# A nanobody against a Streptomyces helix-turn-helix protein

The nanobody covered a largely helical surface on its target, a helix-turn-helix domain-containing protein from Streptomyces. Leucine, isoleucine and alanine side chains made up a hydrophobic patch, accompanied by lysines, a histidine and an arginine.

Target sequence: MSGGEERGDDMIEALNAAMSGVQDSDLPAPADRARIRKASGLNQDAFGKILKVSRLSISMWEQGKTEPSGHNRQEYIKALRHIADVRGIPWTLTDH

Starting nanobody: EVQLVESGGGLVRAGGSLRLSCAASLRSFWLFIRRVGWFRQDPGKEREFVAAILASSGRTSYPDSVKGRFTISKDNARNAVYLQMNNLKPEDTAVYYCAVNTLFSSPGEQYAYWGQGTQVTVSS

Backbone model:
Amino acid sequence: MSGGEERGDDMIEALNAAMSGVQDSDLPAPADRARIRKASGLNQDAFGKILKVSRLSISMWEQGKTEPSGHNRQEYIKALRHIADVRGIPWTLTDH
Amino acid sequence: EVQLVESGGGLVRAGGSLRLSCAASLRSFWLFIRRVGWFRQDPGKEREFVAAILASSGRTSYPDSVKGRFTISKDNARNAVYLQMNNLKPEDTAVYYCAVNTLFSSPGEQYAYWGQGTQVTVSS
Repeated sequence: MSGGEERGDDMIEALNAAMSGVQDSDLPAPADRARIRKASGLNQDAFGKILKVSRLSISMWEQGKTEPSGHNRQEYIKALRHIADVRGIPWTLTDH
Repeated sequence: EVQLVESGGGLVRAGGSLRLSCAASLRSFWLFIRRVGWFRQDPGKEREFVAAILASSGRTSYPDSVKGRFTISKDNARNAVYLQMNNLKPEDTAVYYCAVNTLFSSPGEQYAYWGQGTQVTVSS
């Protein structure tokens, strides 16, 4: 789909995420992504295996060199949110 | 890599009890486990479901062959799942495996990670 509209599958995915309580705008800054993953005790490779993405993808997202999209973005947010909730750690640090 | 490790197997006389344990090699892996199951298999036979527990609710499930004799439980503080096996019978002799799925498993995917297994032998 070119122009000003995403494919229908992307719209359906966004609606499903909102109904599950997950928002696309909820992804934290790259440094916070790394901090939250580290608090889980999982290295990038193990975290990637759970999310079914490569270690390189996790590394690039944590450096802010690329951004997750679509299904991967939603699962990534879900994982980080779950870790933050269970460990009681802030989603963002002060001043960020 | 995350591995599941079973322990507590061994030789026991019929009527006896054993308690199996299942732990993950990386403690934080437990954060994402949705369901833990126990399975058993003898050589030349099909793998048999034995017990399951949902991590979120603690709800358990058993087949009739072990219901009332086996109890699955979890200990969140120790990041461990147990299978208490009482009133053991020779028919319970098998290799016992723990298995898990995660928060991210597909609805049709039952278990993504499996342990190496522990032998339980029940003599008459």

All structures were computer models, and all effects on binding were predicted from them rather than measured. Residues are numbered sequentially along each chain, without an antibody scheme. Each mutant carried two swaps in the nanobody and was compared with the running best, initially the starting design.

## 1. Ser28 to Asp, Leu31 to Val

In CDR1, Ser28 hydrogen-bonded to the backbone of target Ser40. Leu31 lay against target Ser40, Val86 and Arg87, with its backbone hydrogen-bonded to His82. The mutant came out behind in the prediction and could not be placed reliably. Valine may have been too short to reach Val86, though the new charge could also have been responsible.

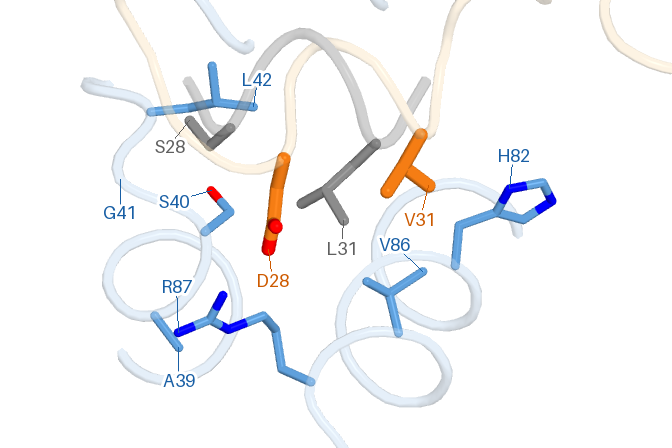
Leu31 to Val and Ser28 to Asp near target Ser40, His82, Val86 and Arg87, with old side chains gray, new ones orange and target residues blue. Throughout, dashed lines are the polar contacts of just the one model drawn; the text counts only contacts that most of the models share.

## 2. Phe32 to Ile, Glu109 to Ser

The ring of Phe32, in CDR1, sat among target Leu42, Ala79, His82 and Ile83, while Glu109 in CDR3 grazed target Lys52. This pair fell far behind in the prediction, with no dependable binding geometry. Isoleucine is hydrophobic too, but probably could not fill the space of a broad, flat ring.

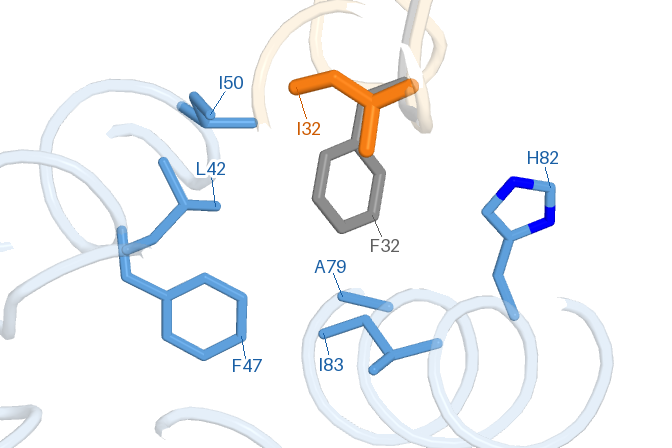
Phe32 to Ile, overlaid on the earlier pose, among target Leu42, Ala79, His82 and Ile83.

## 3. Phe32 to Ile, Glu109 to Arg

The same ring was replaced, and the glutamate near target Lys52 now became positively charged. The prediction put the mutant far behind and left its position uncertain. Similar results with serine and arginine pointed toward the shared Phe32 swap, although both mutants also lost the glutamate.

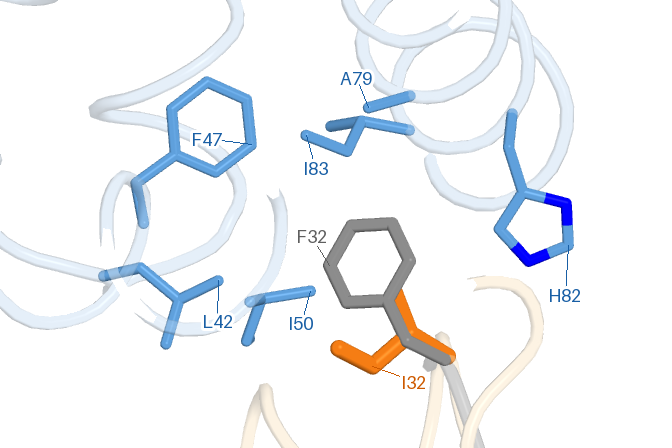
Phe32 to Ile on the earlier pose, with target Leu42, Phe47, Ile50 and Ile83.

## 4. Gly58 to Asp, Pro107 to Leu

Neither Gly58 in CDR2 nor Pro107 in CDR3 touched the target consistently. The mutant came out about level in the prediction, and the starting design was kept. The nanobody shifted on the target, but neither new side chain found a lasting partner, which may be why little changed.

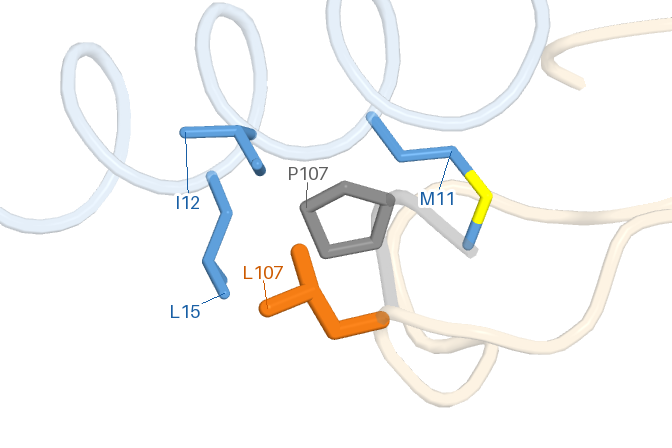
Pro107 to Leu near target Met11, Ile12 and Leu15, with the old binder overlaid on the new pose.

## 5. Leu31 to Val, Phe32 to Ile

Together these CDR1 neighbours spanned the target from Ser40 and Leu42 to the helix bearing His82. Swapping both left the design behind in the prediction, without a well-defined interface. Two smaller side chains, each branching next to the backbone, plausibly reached less of that surface.

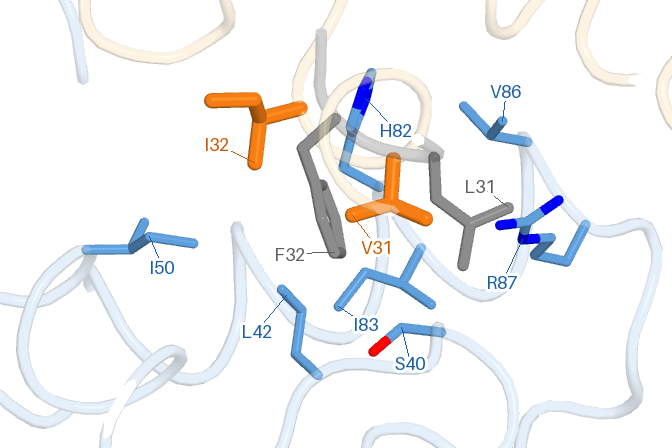
Leu31 to Val and Phe32 to Ile beside target Ser40, Leu42, His82 and Val86.

## 6. Arg59 to Asn, Leu103 to Ile

Arg59 in CDR2 had no regular partner, whereas Leu103 in CDR3 rested on target Lys78 and His82. This mutant came out far ahead in the prediction and became the running best, with both swaps carried forward. Ile103 kept only the His82 contact, and Asn59 made no lasting one, so the contacts did not explain the gain. Isoleucine might have steadied the loop, or removing an arginine might have eased repulsion from this basic surface, but neither swap was tested alone.

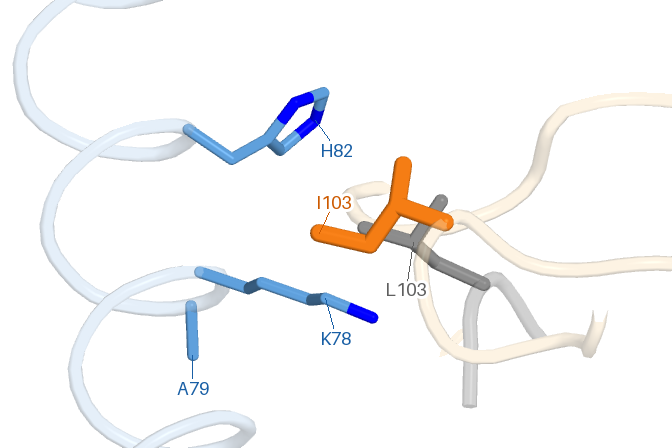
Leu103 to Ile beside target Lys78, Ala79 and His82.

## 7. Phe32 to Tyr, Tyr113 to Ser

Phe32 now touched target Ile50 as well as Leu42, Ala79, His82 and Ile83, while Tyr113 in CDR3 brushed target Lys52. In the prediction the mutant landed far behind, and no trustworthy pose emerged. Tyrosine preserved the ring but added a hydroxyl, which was probably hard to accommodate among mostly nonpolar neighbours. Losing Tyr113 may have added to the cost.

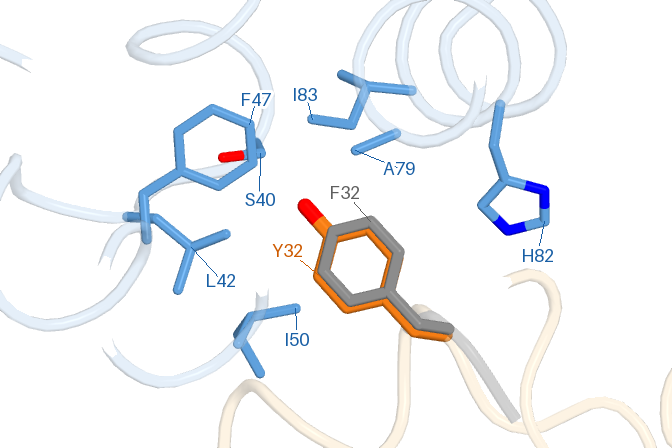
Phe32 to Tyr, superimposed on the earlier pose, among target Leu42, Ile50, Ala79 and Ile83.

## 8. Leu26 to Pro, Phe32 to Tyr

Leu26 in CDR1 leaned on target Ala46 and Ile50, sharing the latter with Phe32. The pair came out far behind in the prediction, its placement unresolved. Proline could have distorted the loop, but a second large loss with Tyr32 strengthened the suspicion that the hydroxyl fitted poorly.

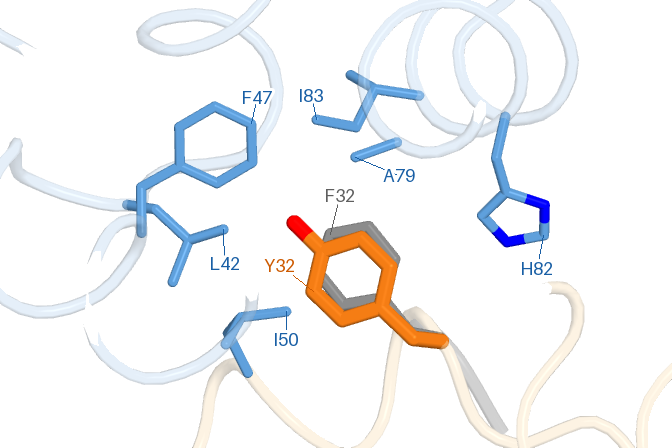
Phe32 to Tyr on the earlier pose, with target Leu42, Phe47, Ile50 and His82.

## 9. Phe104 to Asp, Tyr113 to Trp

Phe104 in CDR3 lay against target Ile50, Leu51, Glu75, Lys78 and Ala79, and Tyr113 only skimmed Lys52. The prediction left this mutant far behind, with no reliable arrangement of the two chains. The aspartate seemed the likelier cause, since it would put a small charged group against hydrophobic side chains and near target Glu75.

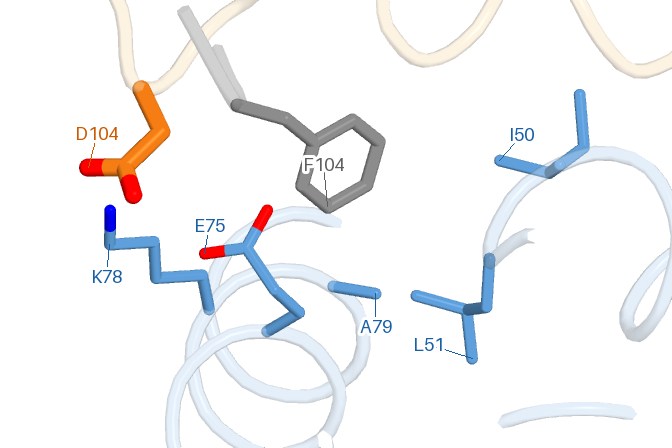
Phe104 to Asp, overlaid on the earlier pose, near target Ile50, Leu51 and Glu75.

## 10. Leu31 to Asn, Phe104 to Val

Leu31 touched target Ser40 and Val86, while Phe104 bridged target Ile50 and Leu51 to Ala79. This design also finished far behind in the prediction, and its contacts were too uncertain to read. A polar amide in one loop and a small valine in the other presumably gave up hydrophobic packing, in unknown shares.

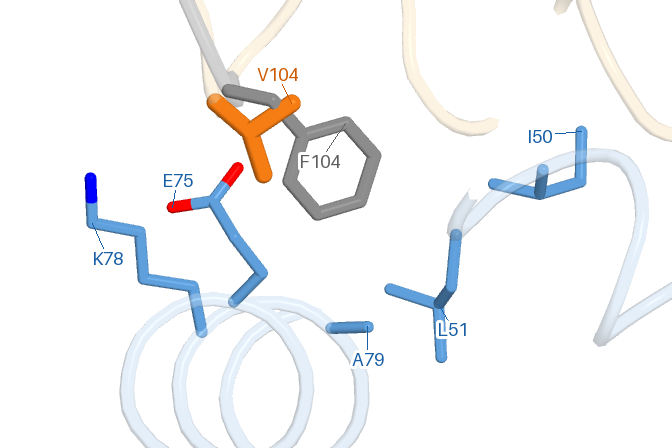
Phe104 to Val on the earlier pose, with target Ile50, Leu51, Lys78 and Ala79.

## 11. Thr102 to Ser, Ala112 to Asp

Neither of these CDR3 residues had a persistent contact with the target. The mutant came out ahead in the prediction, and both swaps entered the running best. The new residues found no steady partners either, and nanobody Phe29 eased away from target Ile50, so direct contacts offered no explanation. A change in loop shape or a longer-range attraction between the aspartate and the target's lysines was conceivable.

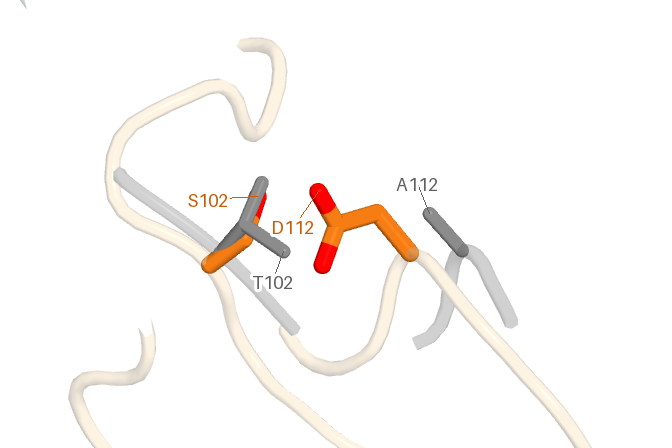
Thr102 to Ser and Ala112 to Asp, with no target residue close enough to draw.

## 12. Ile103 to Thr, Tyr113 to Ala

Ile103 rested against target His82, and Tyr113 lay just within reach of target Lys52. These swaps put the design behind in the prediction. Thr103 touched target Lys78 and His82 and even hydrogen-bonded to the histidine, but Ala113 had no stable contact and nanobody Leu26 lost target Ala46. The new bond may not have repaid the cost of taking a hydroxyl out of water, or the tyrosine may have supported the loop.

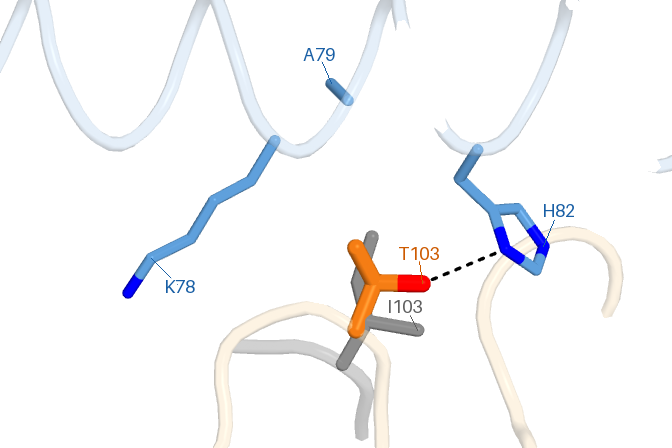
Ile103 to Thr beside target Lys78, Ala79 and His82.

## 13. Leu31 to Ile, Tyr113 to Phe

Leu31 met target Val86 with its side chain and His82 with its backbone, while Tyr113 still grazed Lys52. The mutant came out behind in the prediction. Ile31 kept the backbone hydrogen bond but traded target Val86 for Ile83, Phe113 had no regular partner, and nanobody Phe29 settled back onto target Ile50. Leucine's shape perhaps suited the site better, though the missing tyrosine hydroxyl could have mattered too.

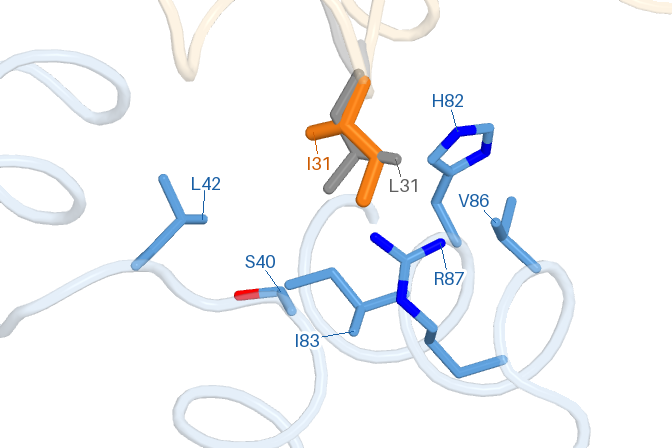
Leu31 to Ile near target His82, Ile83 and Val86.

## 14. Phe29 to Ser, Phe32 to Ile

Phe29 made only glancing contact with target Ile50, whereas Phe32 remained lodged in the hydrophobic patch. Without the two rings, the design dropped far behind in the prediction and had no convincing pose. Every mutant containing Ile32 had lost ground, whatever its companion swap, suggesting that this position needed the ring.

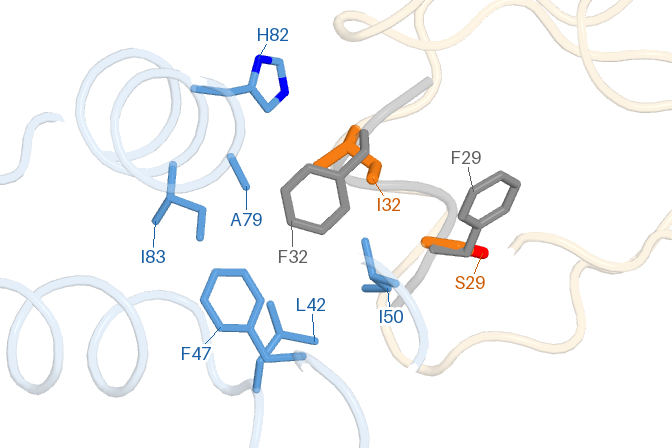
Phe32 to Ile and Phe29 to Ser, overlaid on the earlier pose, near target Leu42, Ile50 and Ile83.

## 15. Phe29 to Ile, Leu31 to Trp

Phe29 brushed target Ile50, and Leu31 sat on target Val86. The prediction placed this mutant behind. Yet Ile29 rested on Ile50, and Trp31 spread over target Ser40, Leu42, His82, Ile83, Val86 and Arg87, keeping the His82 hydrogen bond and adding one to the Ser40 backbone. Nanobody Leu26 moved from target Ala46 to Lys49. The broader contact did not account for the loss, though fitting the bulky indole might have strained CDR1.

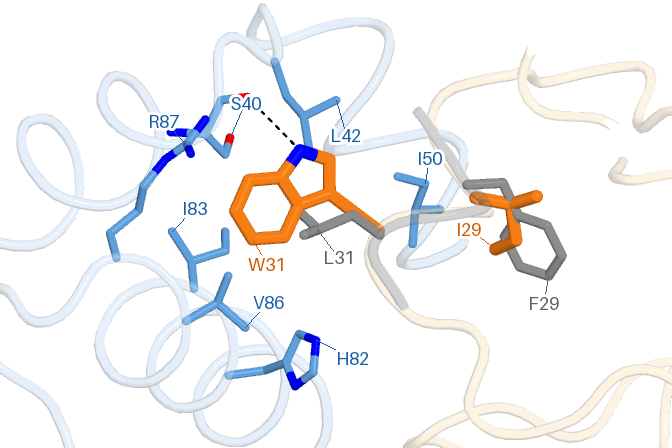
Leu31 to Trp and Phe29 to Ile with target Ser40, Ile50, His82 and Val86.

## 16. Ile103 to Leu, Phe104 to Tyr

Ile103, on target His82, reverted to leucine, and Phe104, against target Ile50, Leu51, Glu75 and Ala79, acquired a hydroxyl. The result came out far behind in the prediction, with no secure placement. Burying the hydroxyl was plausibly costly, but the reversion also undid part of mutant 6, so either swap could have contributed.

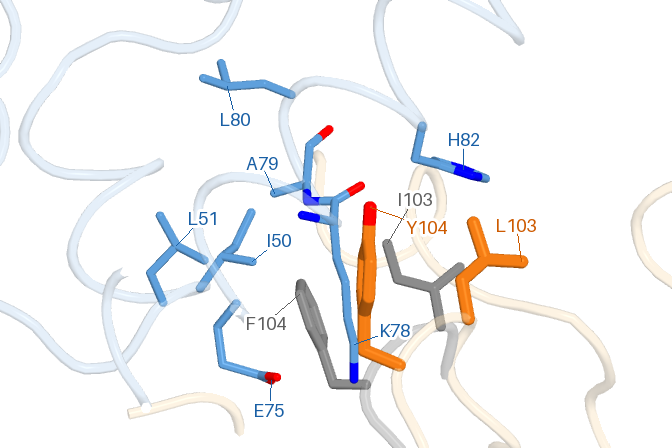
Phe104 to Tyr and Ile103 to Leu on the earlier pose, with target Ile50, Leu51, Ala79 and His82.

## 17. Leu26 to Val, Ser28 to Gly

Leu26 touched target Ala46 and Ile50, and Ser28 now lay against target Leu42. This mutant came out ahead in the prediction and became the running best. Val26 kept both partners and added target Lys49, Gly28 lightly touched target Leu42 and Ile50, and nanobody Phe29 regained its packing against Ile50. The smaller residues, helped by glycine's flexibility, may have let CDR1 settle more comfortably.

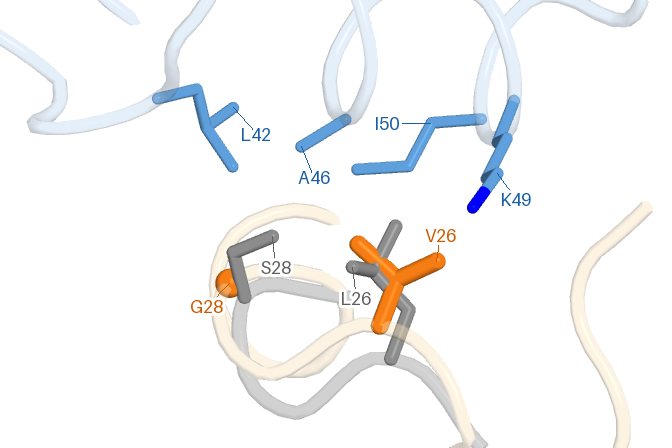
Leu26 to Val and Ser28 to Gly beside target Leu42, Ala46, Lys49 and Ile50.

## What this target wants from a binder

Mutant 17 was the best overall, far ahead of the start in the prediction and with a confidently modelled interface. It carried Leu26 to Val, Ser28 to Gly, Arg59 to Asn, Thr102 to Ser, Leu103 to Ile and Ala112 to Asp.

Final nanobody: EVQLVESGGGLVRAGGSLRLSCAASVRGFWLFIRRVGWFRQDPGKEREFVAAILASSGNTSYPDSVKGRFTISKDNARNAVYLQMNNLKPEDTAVYYCAVNSIFSSPGEQYDYWGQGTQVTVSS

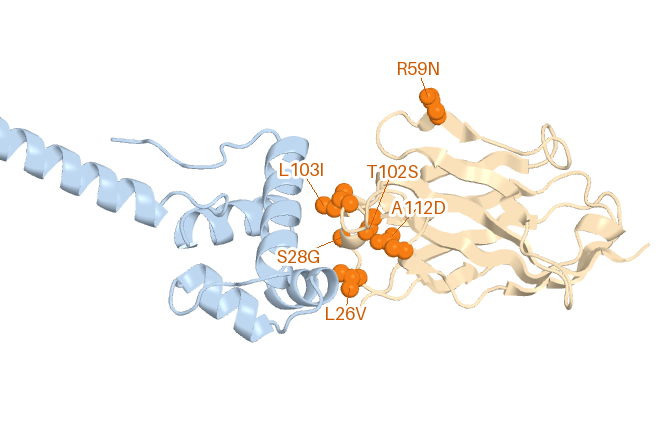
The final complex, with the target pale blue, the nanobody pale orange and side chains that differ from the start as orange spheres.

The predictions favored two phenylalanines at the centre of the interface: Phe32 against target Leu42, Ile50, Ala79, His82 and Ile83, and Phe104 against target Ile50, Leu51, Glu75 and Ala79. Around them they favored aliphatic side chains of modest size. Leu31 lay on target Val86 with its backbone hydrogen-bonded to His82, Ile103 rested on that histidine, and Val26, introduced with Gly28, covered target Ala46, Lys49 and Ile50. Nanobody Val2 and Phe29 also met target Ile50, and nanobody Glu1 formed a salt bridge with target Lys52.

Because swaps came in pairs, the preference at any single position remained an inference. With that caution, the predictions favored keeping Leu31, avoiding smaller, charged or hydroxyl-bearing replacements for the two central rings, and not adding bulk or hydrogen bonds merely to make more contact.